# Side-chain swaps in a nanobody directed at gp18

The surface that the nanobody covered on gp18, a DNA replication protein from Enterobacteriaceae, consisted mainly of two loops and their adjoining helices. One loop carried a proline, a threonine and an arginine, and the other was rich in glycine. All structures and binding outcomes described here were computed, and none was checked by experiment.

Target sequence, possibly a single domain: MRNLTPRQKGTNPRARQTNPRSTVPAFDRERFKETWNCKAKRLGMPTIRSITTSTENGIKRLWSSYLKQCKELGKEPRDIDSILNGYIEHGYQPTQWALGGNPEGKVYGIDTALTQKKIDEILGAGS

Starting nanobody: QVQLQESGGGLVQAGGSLRLSCAASGRTSSIAQMGWFRQAPGKEREFVAAVIWIVGLTYNADSVKGRFTISRDNAKNTVSLQMNSLKPEDTAVYYCAARLASEGSDPTTPYWGQGTQVTVSS

Modelled complex:
């Protein structure tokens, strides 16, 4: 829903000032799950069976952050599969704390890897 | 559904060594990590060392690096902690922990042993 100061022809309330949910290009969802699960098994992190809403939102954050970096640096974006799988395979390095080196022994999974804080750290280190 | 049994604790003089052992039983086929934590009186429990089961990768807390070594016996579902150059500040109850393979985005927590006392006298 949006607010308009003056009413326009055709009316409706709509839309032109809505929440900017960007769409992510289609990507190979099974390859992404395999990339995470291979790393998760190696490091003892939780695997995933499906890409949940929270993980989907994390993927959107990563892609949006990458596009912003490309624009700021004047670079053409690479394909989304390379970016998503490269981020998991080569970018994300779980901390000792995230791997259970905390007082409760909790091990954290994919949604921690896809937080905005972690994305900014990893993409910023590469710029 | 995993039971952990620690052994090897005791009293030792500063500079000495101890070797702790932890055997896992029950539903052990899906163990993803095993390791050791410790808690001294009046302090928060702290991580000591762990092994990631499938690849054998180990990691240690900074406070014990160079002094403690964790090792595994995959055939026996057992981890050991070799503790060398012990200091009075290593005095604590040492707990074995085992974490099973899991699925999902929620954090996972370990099963805990009952603990074994290590006391290092000055």
């Amino acid at each position: 829903m949006r607010n308009l100061t003056p009413r326009q022809k055709g009316t409706n309330p709509r839309a032109r000032q809505t929440n900017p949910r960007s769409t992510v290009p289609a990507f190979d969802r099974e390859r992404f799950k395999e990339t995470w699960n291979c790393k998760a098994k190696r490091l003892g992190m939780p695997t995933i069976r499906s890409i949940t809403t929270s993980t989907e939102n994390g993927i959107k954050r990563l892609w949006s952050s990458y596009l912003k970096q490309c624009k700021e640096l004047g670079k053409e974006p690479r394909d989304i599969d390379s970016i998503l799988n490269g981020y998991i395979e080569h970018g994300y390095q779980p901390t000792q704390w995230a791997l259970g080196g905390n007082p409760e022994g909790k091990v954290y999974g994919i949604d921690t890897a896809l937080t905005q804080k972690k994305i900014d750290e990893i993409l910023g280190a590469g710029s | 559904q995993v039971q952990l049994q620690e052994s090897g604790g005791g009293l030792v003089q500063a500079g000495g060594s101890l070797r702790l052992s932890c055997a896992a039983s029950g539903r052990t086929s899906s163990i993803a990590q095993m390791g050791w934590f410790r808690q001294a009186p009046g302090k928060e429990r702290e991580f000591v060392a762990a092994v990631i089961w499938i690849v054998g990768l180990t990691y240690n807390a900074d406070s014990v690096k160079g002094r403690f070594t964790i090792s595994r016996d995959n055939a026996k579902n057992t981890v050991s902690l070799q503790m060398n150059s012990l200091k009075p500040e290593d005095t604590a109850v040492y707990y074995c922990a085992a974490r099973l393979a899991s699925e999902g985005s929620d954090p996972t927590t370990p099963y805990w042993g009952q603990g074994t006392q290590v006391t290092v006298s000055s």

Residues were numbered sequentially along each chain, without an antibody numbering scheme. Each mutant carried one swap in the binder and was compared with the incumbent, the best design up to that point.

## Threonine 108 to proline

The first mutant carried threonine 108 to proline, in CDR3. It left predicted binding about the same. Proline kept the backbone hydrogen bond to the target's Val107 and added packing against that residue and Pro46, while the binder's Ser105 lost contact with the target's Asp111. Gain and loss may have cancelled, and the swap was not retained.

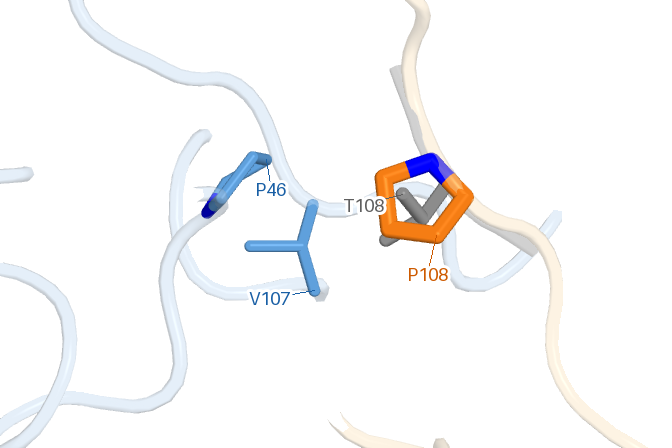
Threonine 108 to proline beside the target's Pro46 and Val107, with the old side chain in gray, the new one in orange and target residues in blue. Each close-up shows one of several predicted models, with close polar atoms joined by dashes; the text follows the consensus of the predictions, so the two can differ.

## Proline 110 to lysine

Our model estimated that proline 110 to lysine, in CDR3, greatly diminished binding. Proline had rested against the target's Gly105, whereas the mutant could not be placed reliably on the target. A flexible, charged chain was probably a poor substitute for the compact ring, and the incumbent stood.

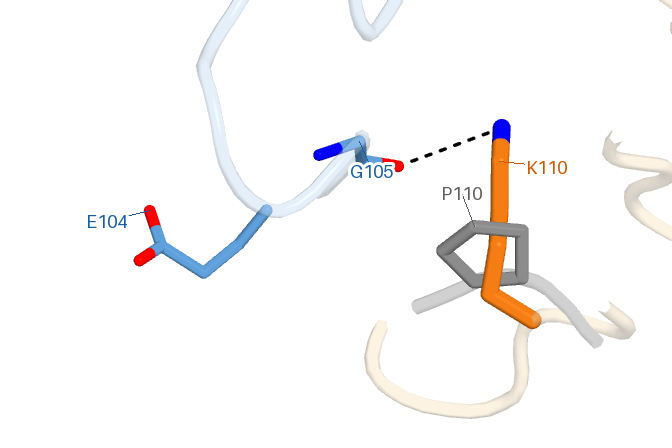
Proline 110 to lysine, with the target's Glu104 and Gly105.

## Tyrosine 59 to phenylalanine

The binder was changed by tyrosine 59 to phenylalanine, in CDR2. What followed for predicted binding was enhancement. Tyrosine had lain against the target's Gln96 and hydrogen-bonded to the backbone of Leu99. Phenylalanine gave up that bond but packed against both residues, suggesting that nonpolar contact was worth more here than the hydroxyl. This mutant became the incumbent.

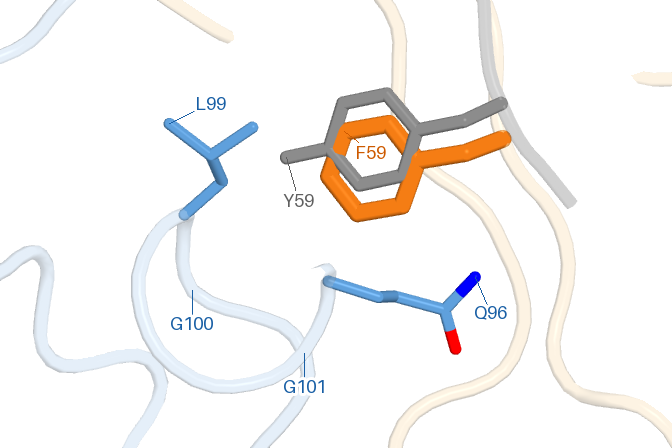
Tyrosine 59 to phenylalanine, with the target's Gln96, Leu99, Gly100 and Gly101.

## Proline 107 to glycine

Another mutant carried proline 107 to glycine, in CDR3. It helped predicted binding. Proline had pressed against the target's Lys106 and Tyr108, and glycine only grazed that stretch. However, the binder's Ser105 gained backbone and side-chain hydrogen bonds to the target's Asp111, perhaps because a more flexible loop could settle closer. The swap was carried forward.

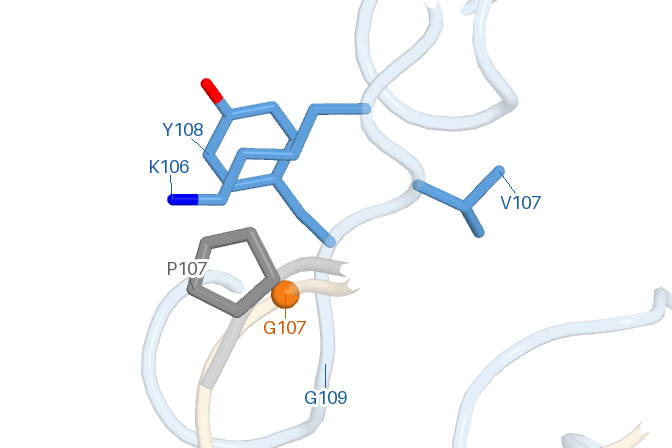
Proline 107 to glycine, with the target's Lys106, Val107, Tyr108 and Gly109.

## Phenylalanine 59 to asparagine

Our model estimated that phenylalanine 59 to asparagine sharply diminished binding. Asparagine still touched the target's Gln96 and formed a hydrogen bond with it, but the packing against Leu99 disappeared. A small amide apparently could not replace the broad face of an aromatic ring, so phenylalanine stayed.

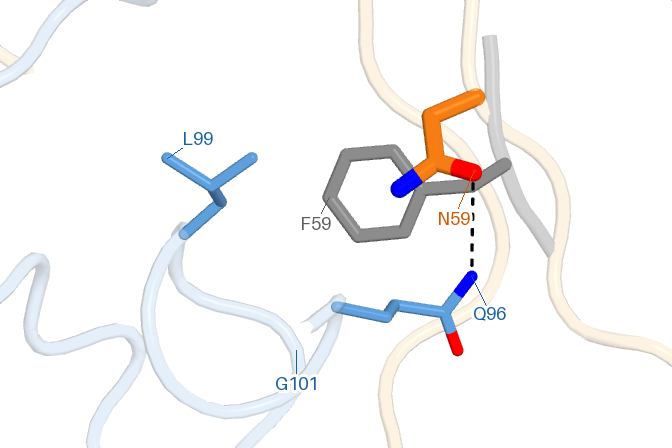
Phenylalanine 59 to asparagine, with the target's Gln96, Leu99 and Gly101.

## Alanine 32 to aspartate

The binder was changed by alanine 32 to aspartate, in CDR1. What followed for predicted binding was severe impairment. Alanine had lightly touched the target's Gly44, and the mutant yielded no dependable arrangement of the complex. A carboxylate close to the target's backbone may have lacked both room and a partner. Alanine was kept.

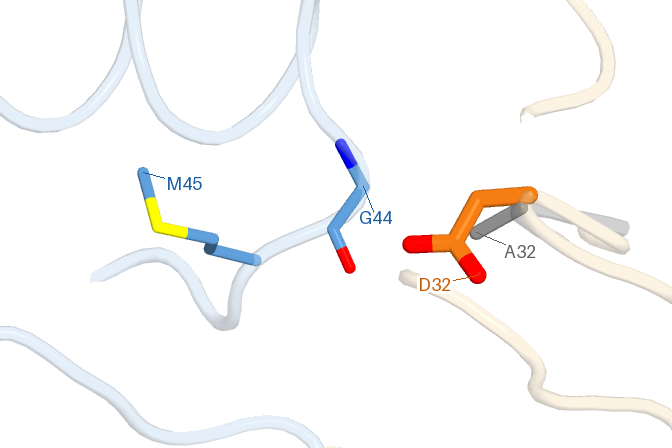
Alanine 32 to aspartate, laid onto the incumbent's pose, with the target's Gly44 and Met45.

## Serine 105 to histidine

This mutant carried serine 105 to histidine, in CDR3. It made little difference to predicted binding. Serine had formed backbone hydrogen bonds with the target's Ile110 and Asp111, plus a side-chain bond to Asp111. Of these, histidine kept only the backbone bond to Asp111, but it packed against Ile48, Thr52 and Ile110 and bonded to the backbone of Ser50. The exchange seemed even, and serine remained.

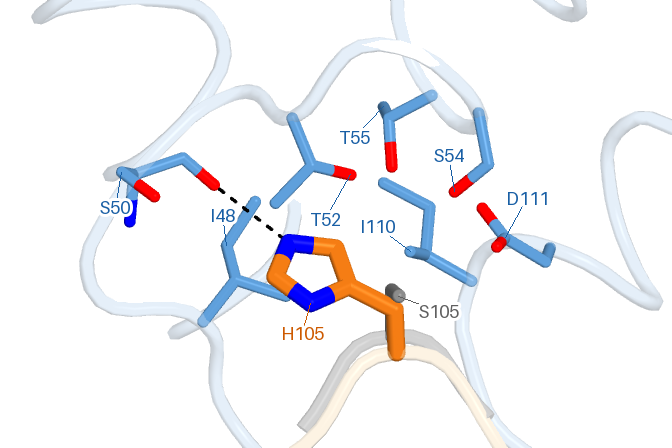
Serine 105 to histidine, with target residues including Ile48, Ser50, Thr52, Ile110 and Asp111.

## Arginine 99 to isoleucine

Our model estimated that arginine 99 to isoleucine, in CDR3, greatly boosted binding. In the incumbent, arginine had packed against the target's Val107 and hydrogen-bonded to the backbone of Gly44. Isoleucine kept only the packing, and the binder's Trp112 also lost contact with the target's Glu104. The contacts alone did not explain the gain, although a branched hydrocarbon beside valine would avoid the cost of partly burying a charge. This mutant became the incumbent.

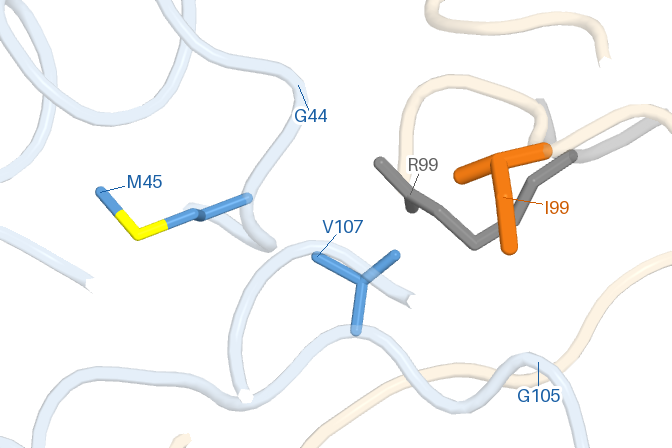
Arginine 99 to isoleucine, with the target's Gly44, Met45, Gly105 and Val107.

## Glycine 104 to phenylalanine

The binder was changed by glycine 104 to phenylalanine, in CDR3. What followed for predicted binding was heavy impairment. The backbone hydrogen bond to the target's Thr47 survived, but the ring added no contact, and the binder's Asp106 lost its salt bridge to the target's Lys106. The loop may have needed glycine's small size or backbone freedom, and the swap was discarded.

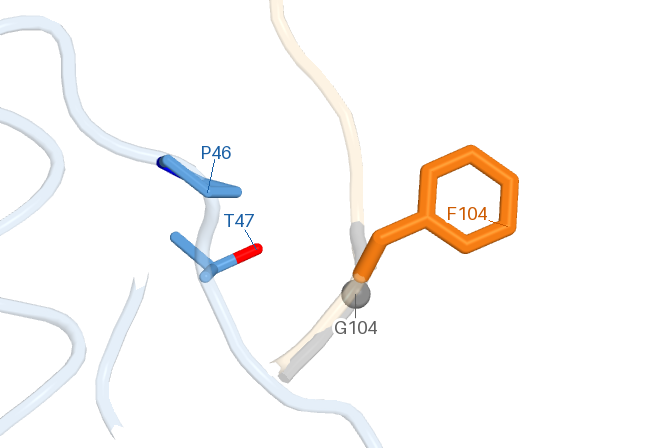
Glycine 104 to phenylalanine, with the target's Pro46 and Thr47.

## Serine 102 to alanine

A further mutant carried serine 102 to alanine, in CDR3. It left predicted binding essentially unchanged. Both residues bonded through their backbone to the target's Thr47, so the hydroxyl appeared dispensable. The incumbent was retained.

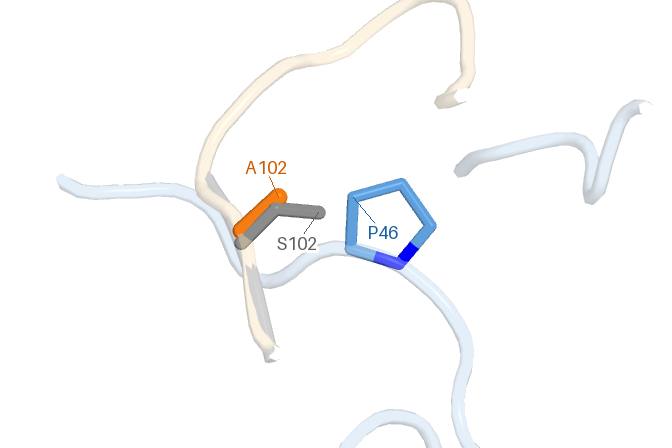
Serine 102 to alanine, with the target's Pro46.

## Threonine 108 to aspartate

Our model estimated that threonine 108 to aspartate strongly diminished binding. In the incumbent, threonine had lain against the target's Pro46 and shared a backbone hydrogen bond with Val107. With aspartate, no credible placement emerged. Since proline had been tolerated, the likely difficulty was a charge between nonpolar neighbors. The swap was dropped.

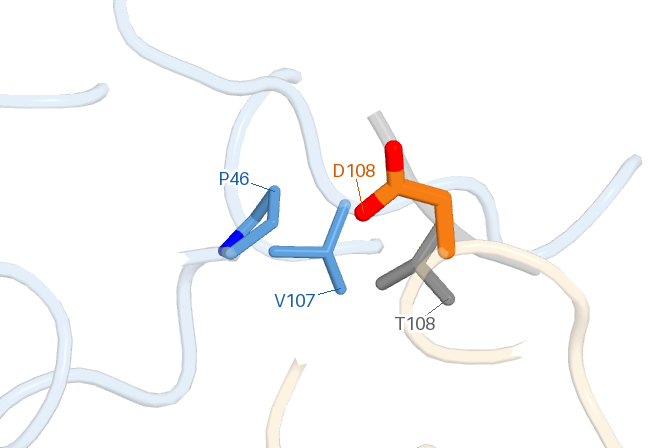
Threonine 108 to aspartate, laid onto the incumbent's pose, with the target's Pro46 and Val107.

## Proline 110 to tyrosine

The binder was changed by proline 110 to tyrosine. What followed for predicted binding was a large impairment. In place of proline's close fit against the target's Gly105, the model found no trustworthy binding geometry. Tyrosine and lysine had fared alike, which pointed to bulk or lost rigidity more than charge. Proline stayed.

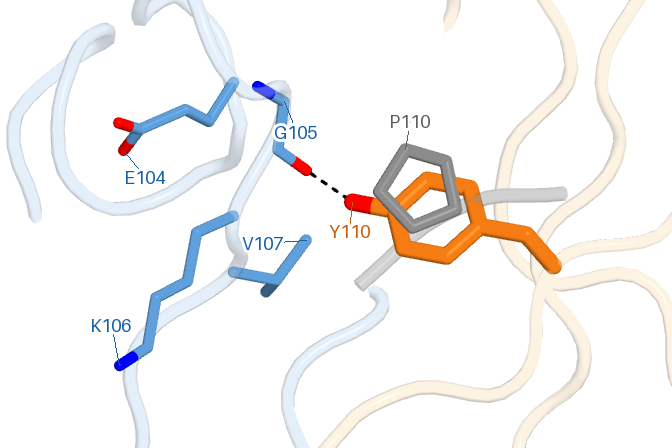
Proline 110 to tyrosine, with the target's Glu104, Gly105, Lys106 and Val107.

## Threonine 109 to serine

Here the swap was threonine 109 to serine, in CDR3. It had no appreciable effect on predicted binding. Removing the methyl group reduced packing against the target's Lys106 to a glancing touch, so that contact probably contributed little. The incumbent stood.

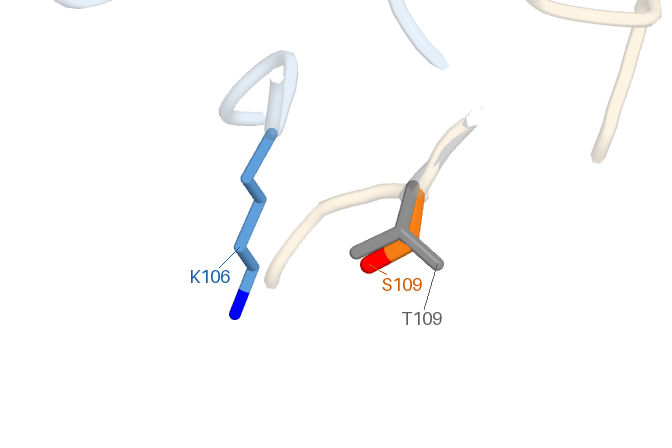
Threonine 109 to serine, with the target's Lys106.

## Isoleucine 52 to leucine

Our model estimated that isoleucine 52 to leucine, in CDR2, scarcely changed binding. Both isomers packed against the target's Leu43, suggesting that either hydrophobic shape sufficed. The binder's Ile54 gained contact with the target's Arg42 without evident benefit, and the swap was not adopted.

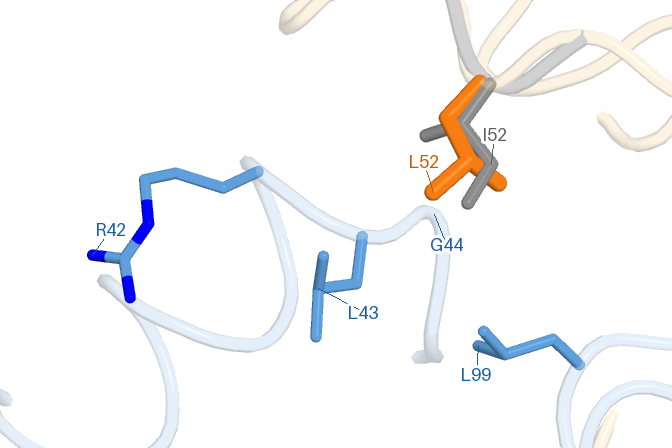
Isoleucine 52 to leucine, with the target's Arg42, Leu43, Gly44 and Leu99.

## Serine 105 to lysine

The binder was changed by serine 105 to lysine. What followed for predicted binding was severe impairment. The hydrogen bonds to the target's Ile110 and Asp111 vanished, and lysine merely brushed Pro46. The binder's Asp106 also shifted, trading its salt bridge to the target's Lys106 and its backbone bond to Gly109 for side-chain contacts with Tyr108 and Gly109. As histidine had fitted, lysine's length or charge probably displaced the loop. Serine was kept.

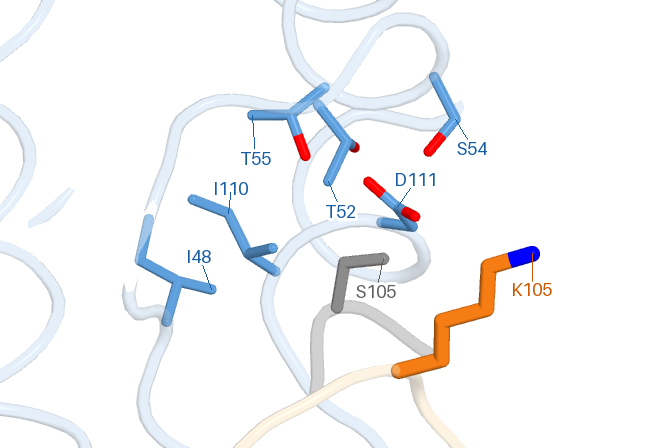
Serine 105 to lysine, with target residues including Ile48, Thr52, Ile110 and Asp111.

## Aspartate 106 to glutamate

This mutant carried aspartate 106 to glutamate, in CDR3. It left predicted binding much as before. The longer acid kept the backbone hydrogen bond to the target's Gly109 but lost the salt bridge to Lys106. That bridge therefore seemed expendable, and its loss was unlikely to explain the earlier setbacks at binder positions 104 and 105. The incumbent remained.

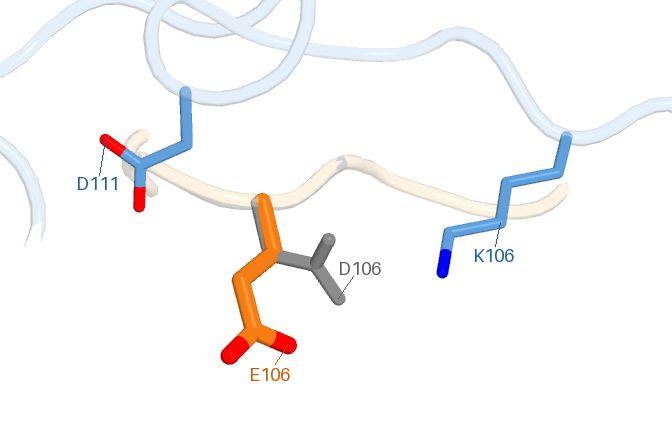
Aspartate 106 to glutamate, with the target's Lys106 and Asp111.

## Threonine 108 to valine

Our model estimated that threonine 108 to valine did not noticeably change binding. Valine, similar in shape, preserved the packing against the target's Pro46 and the backbone bond to Val107. Together with proline and aspartate, it suggested a site suited to compact, uncharged residues. Threonine was retained.

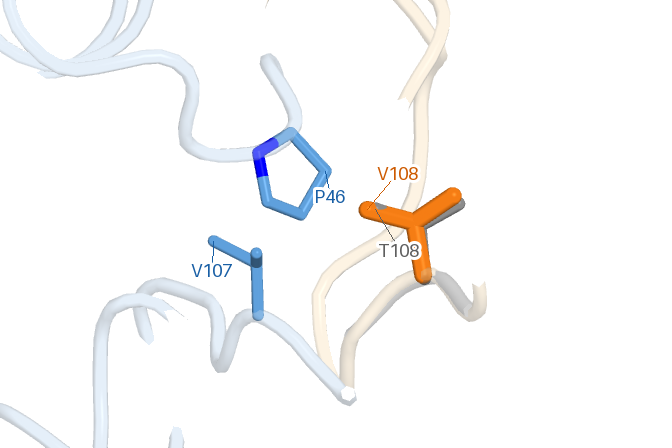
Threonine 108 to valine, with the target's Pro46 and Val107.

## Serine 105 to asparagine

The binder was changed by serine 105 to asparagine. There was no net effect on predicted binding. Asparagine kept both backbone bonds to the target's Ile110 and Asp111 but lost the side-chain bond to Asp111. It instead bonded to Thr55 and the backbone of Ser50, and packed against Ile48 and Ile110. As with histidine, the new contacts seemed only to compensate, and serine stayed.

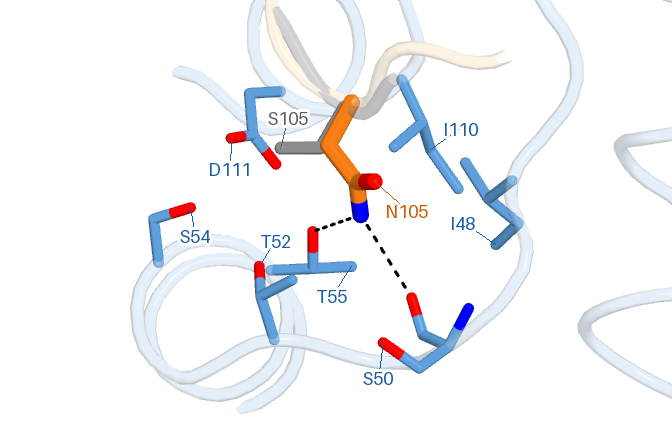
Serine 105 to asparagine, with target residues including Ile48, Ser50, Thr55, Ile110 and Asp111.

## The resulting design

The best design combined tyrosine 59 to phenylalanine, proline 107 to glycine and arginine 99 to isoleucine. Its interface was modelled with confidence, and its predicted binding was far better than that of the starting nanobody.

Final sequence: QVQLQESGGGLVQAGGSLRLSCAASGRTSSIAQMGWFRQAPGKEREFVAAVIWIVGLTFNADSVKGRFTISRDNAKNTVSLQMNSLKPEDTAVYYCAAILASEGSDGTTPYWGQGTQVTVSS

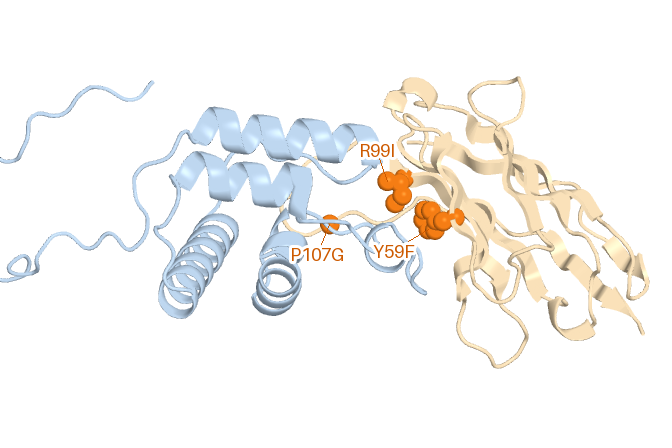
The final complex, with the target in pale blue, the binder in pale orange and the side chains that differ from the start as orange spheres.

## What the target asked of a binder

The predictions favored a CDR3 whose backbone paired with both target loops. Binder residues 102 and 104 bonded to the target's Thr47, residue 105 to Ile110 and Asp111, residue 106 to Gly109 and residue 108 to Val107. This arrangement fared best with glycine at 104 and 107, an uncharged polar residue at 105, a compact neutral one at 108 and proline at 110. Conservative swaps at 102, 106 and 109 mattered little.

Among side-chain contacts, the predictions favored nonpolar ones: isoleucine at binder position 99 against the target's Val107, phenylalanine at 59 against Gln96 and Leu99, either isoleucine or leucine at 52 against Leu43, and alanine at 32 beside Gly44. Other contacts persisted but were never varied, including the salt bridge from the binder's Glu103 to the target's Arg49 and the framework's contacts with the glycine-rich loop.

The predictions argued against aspartate at binder positions 32 and 108, lysine at 105, arginine at 99, a small polar residue at 59, and large side chains at 104 and 110.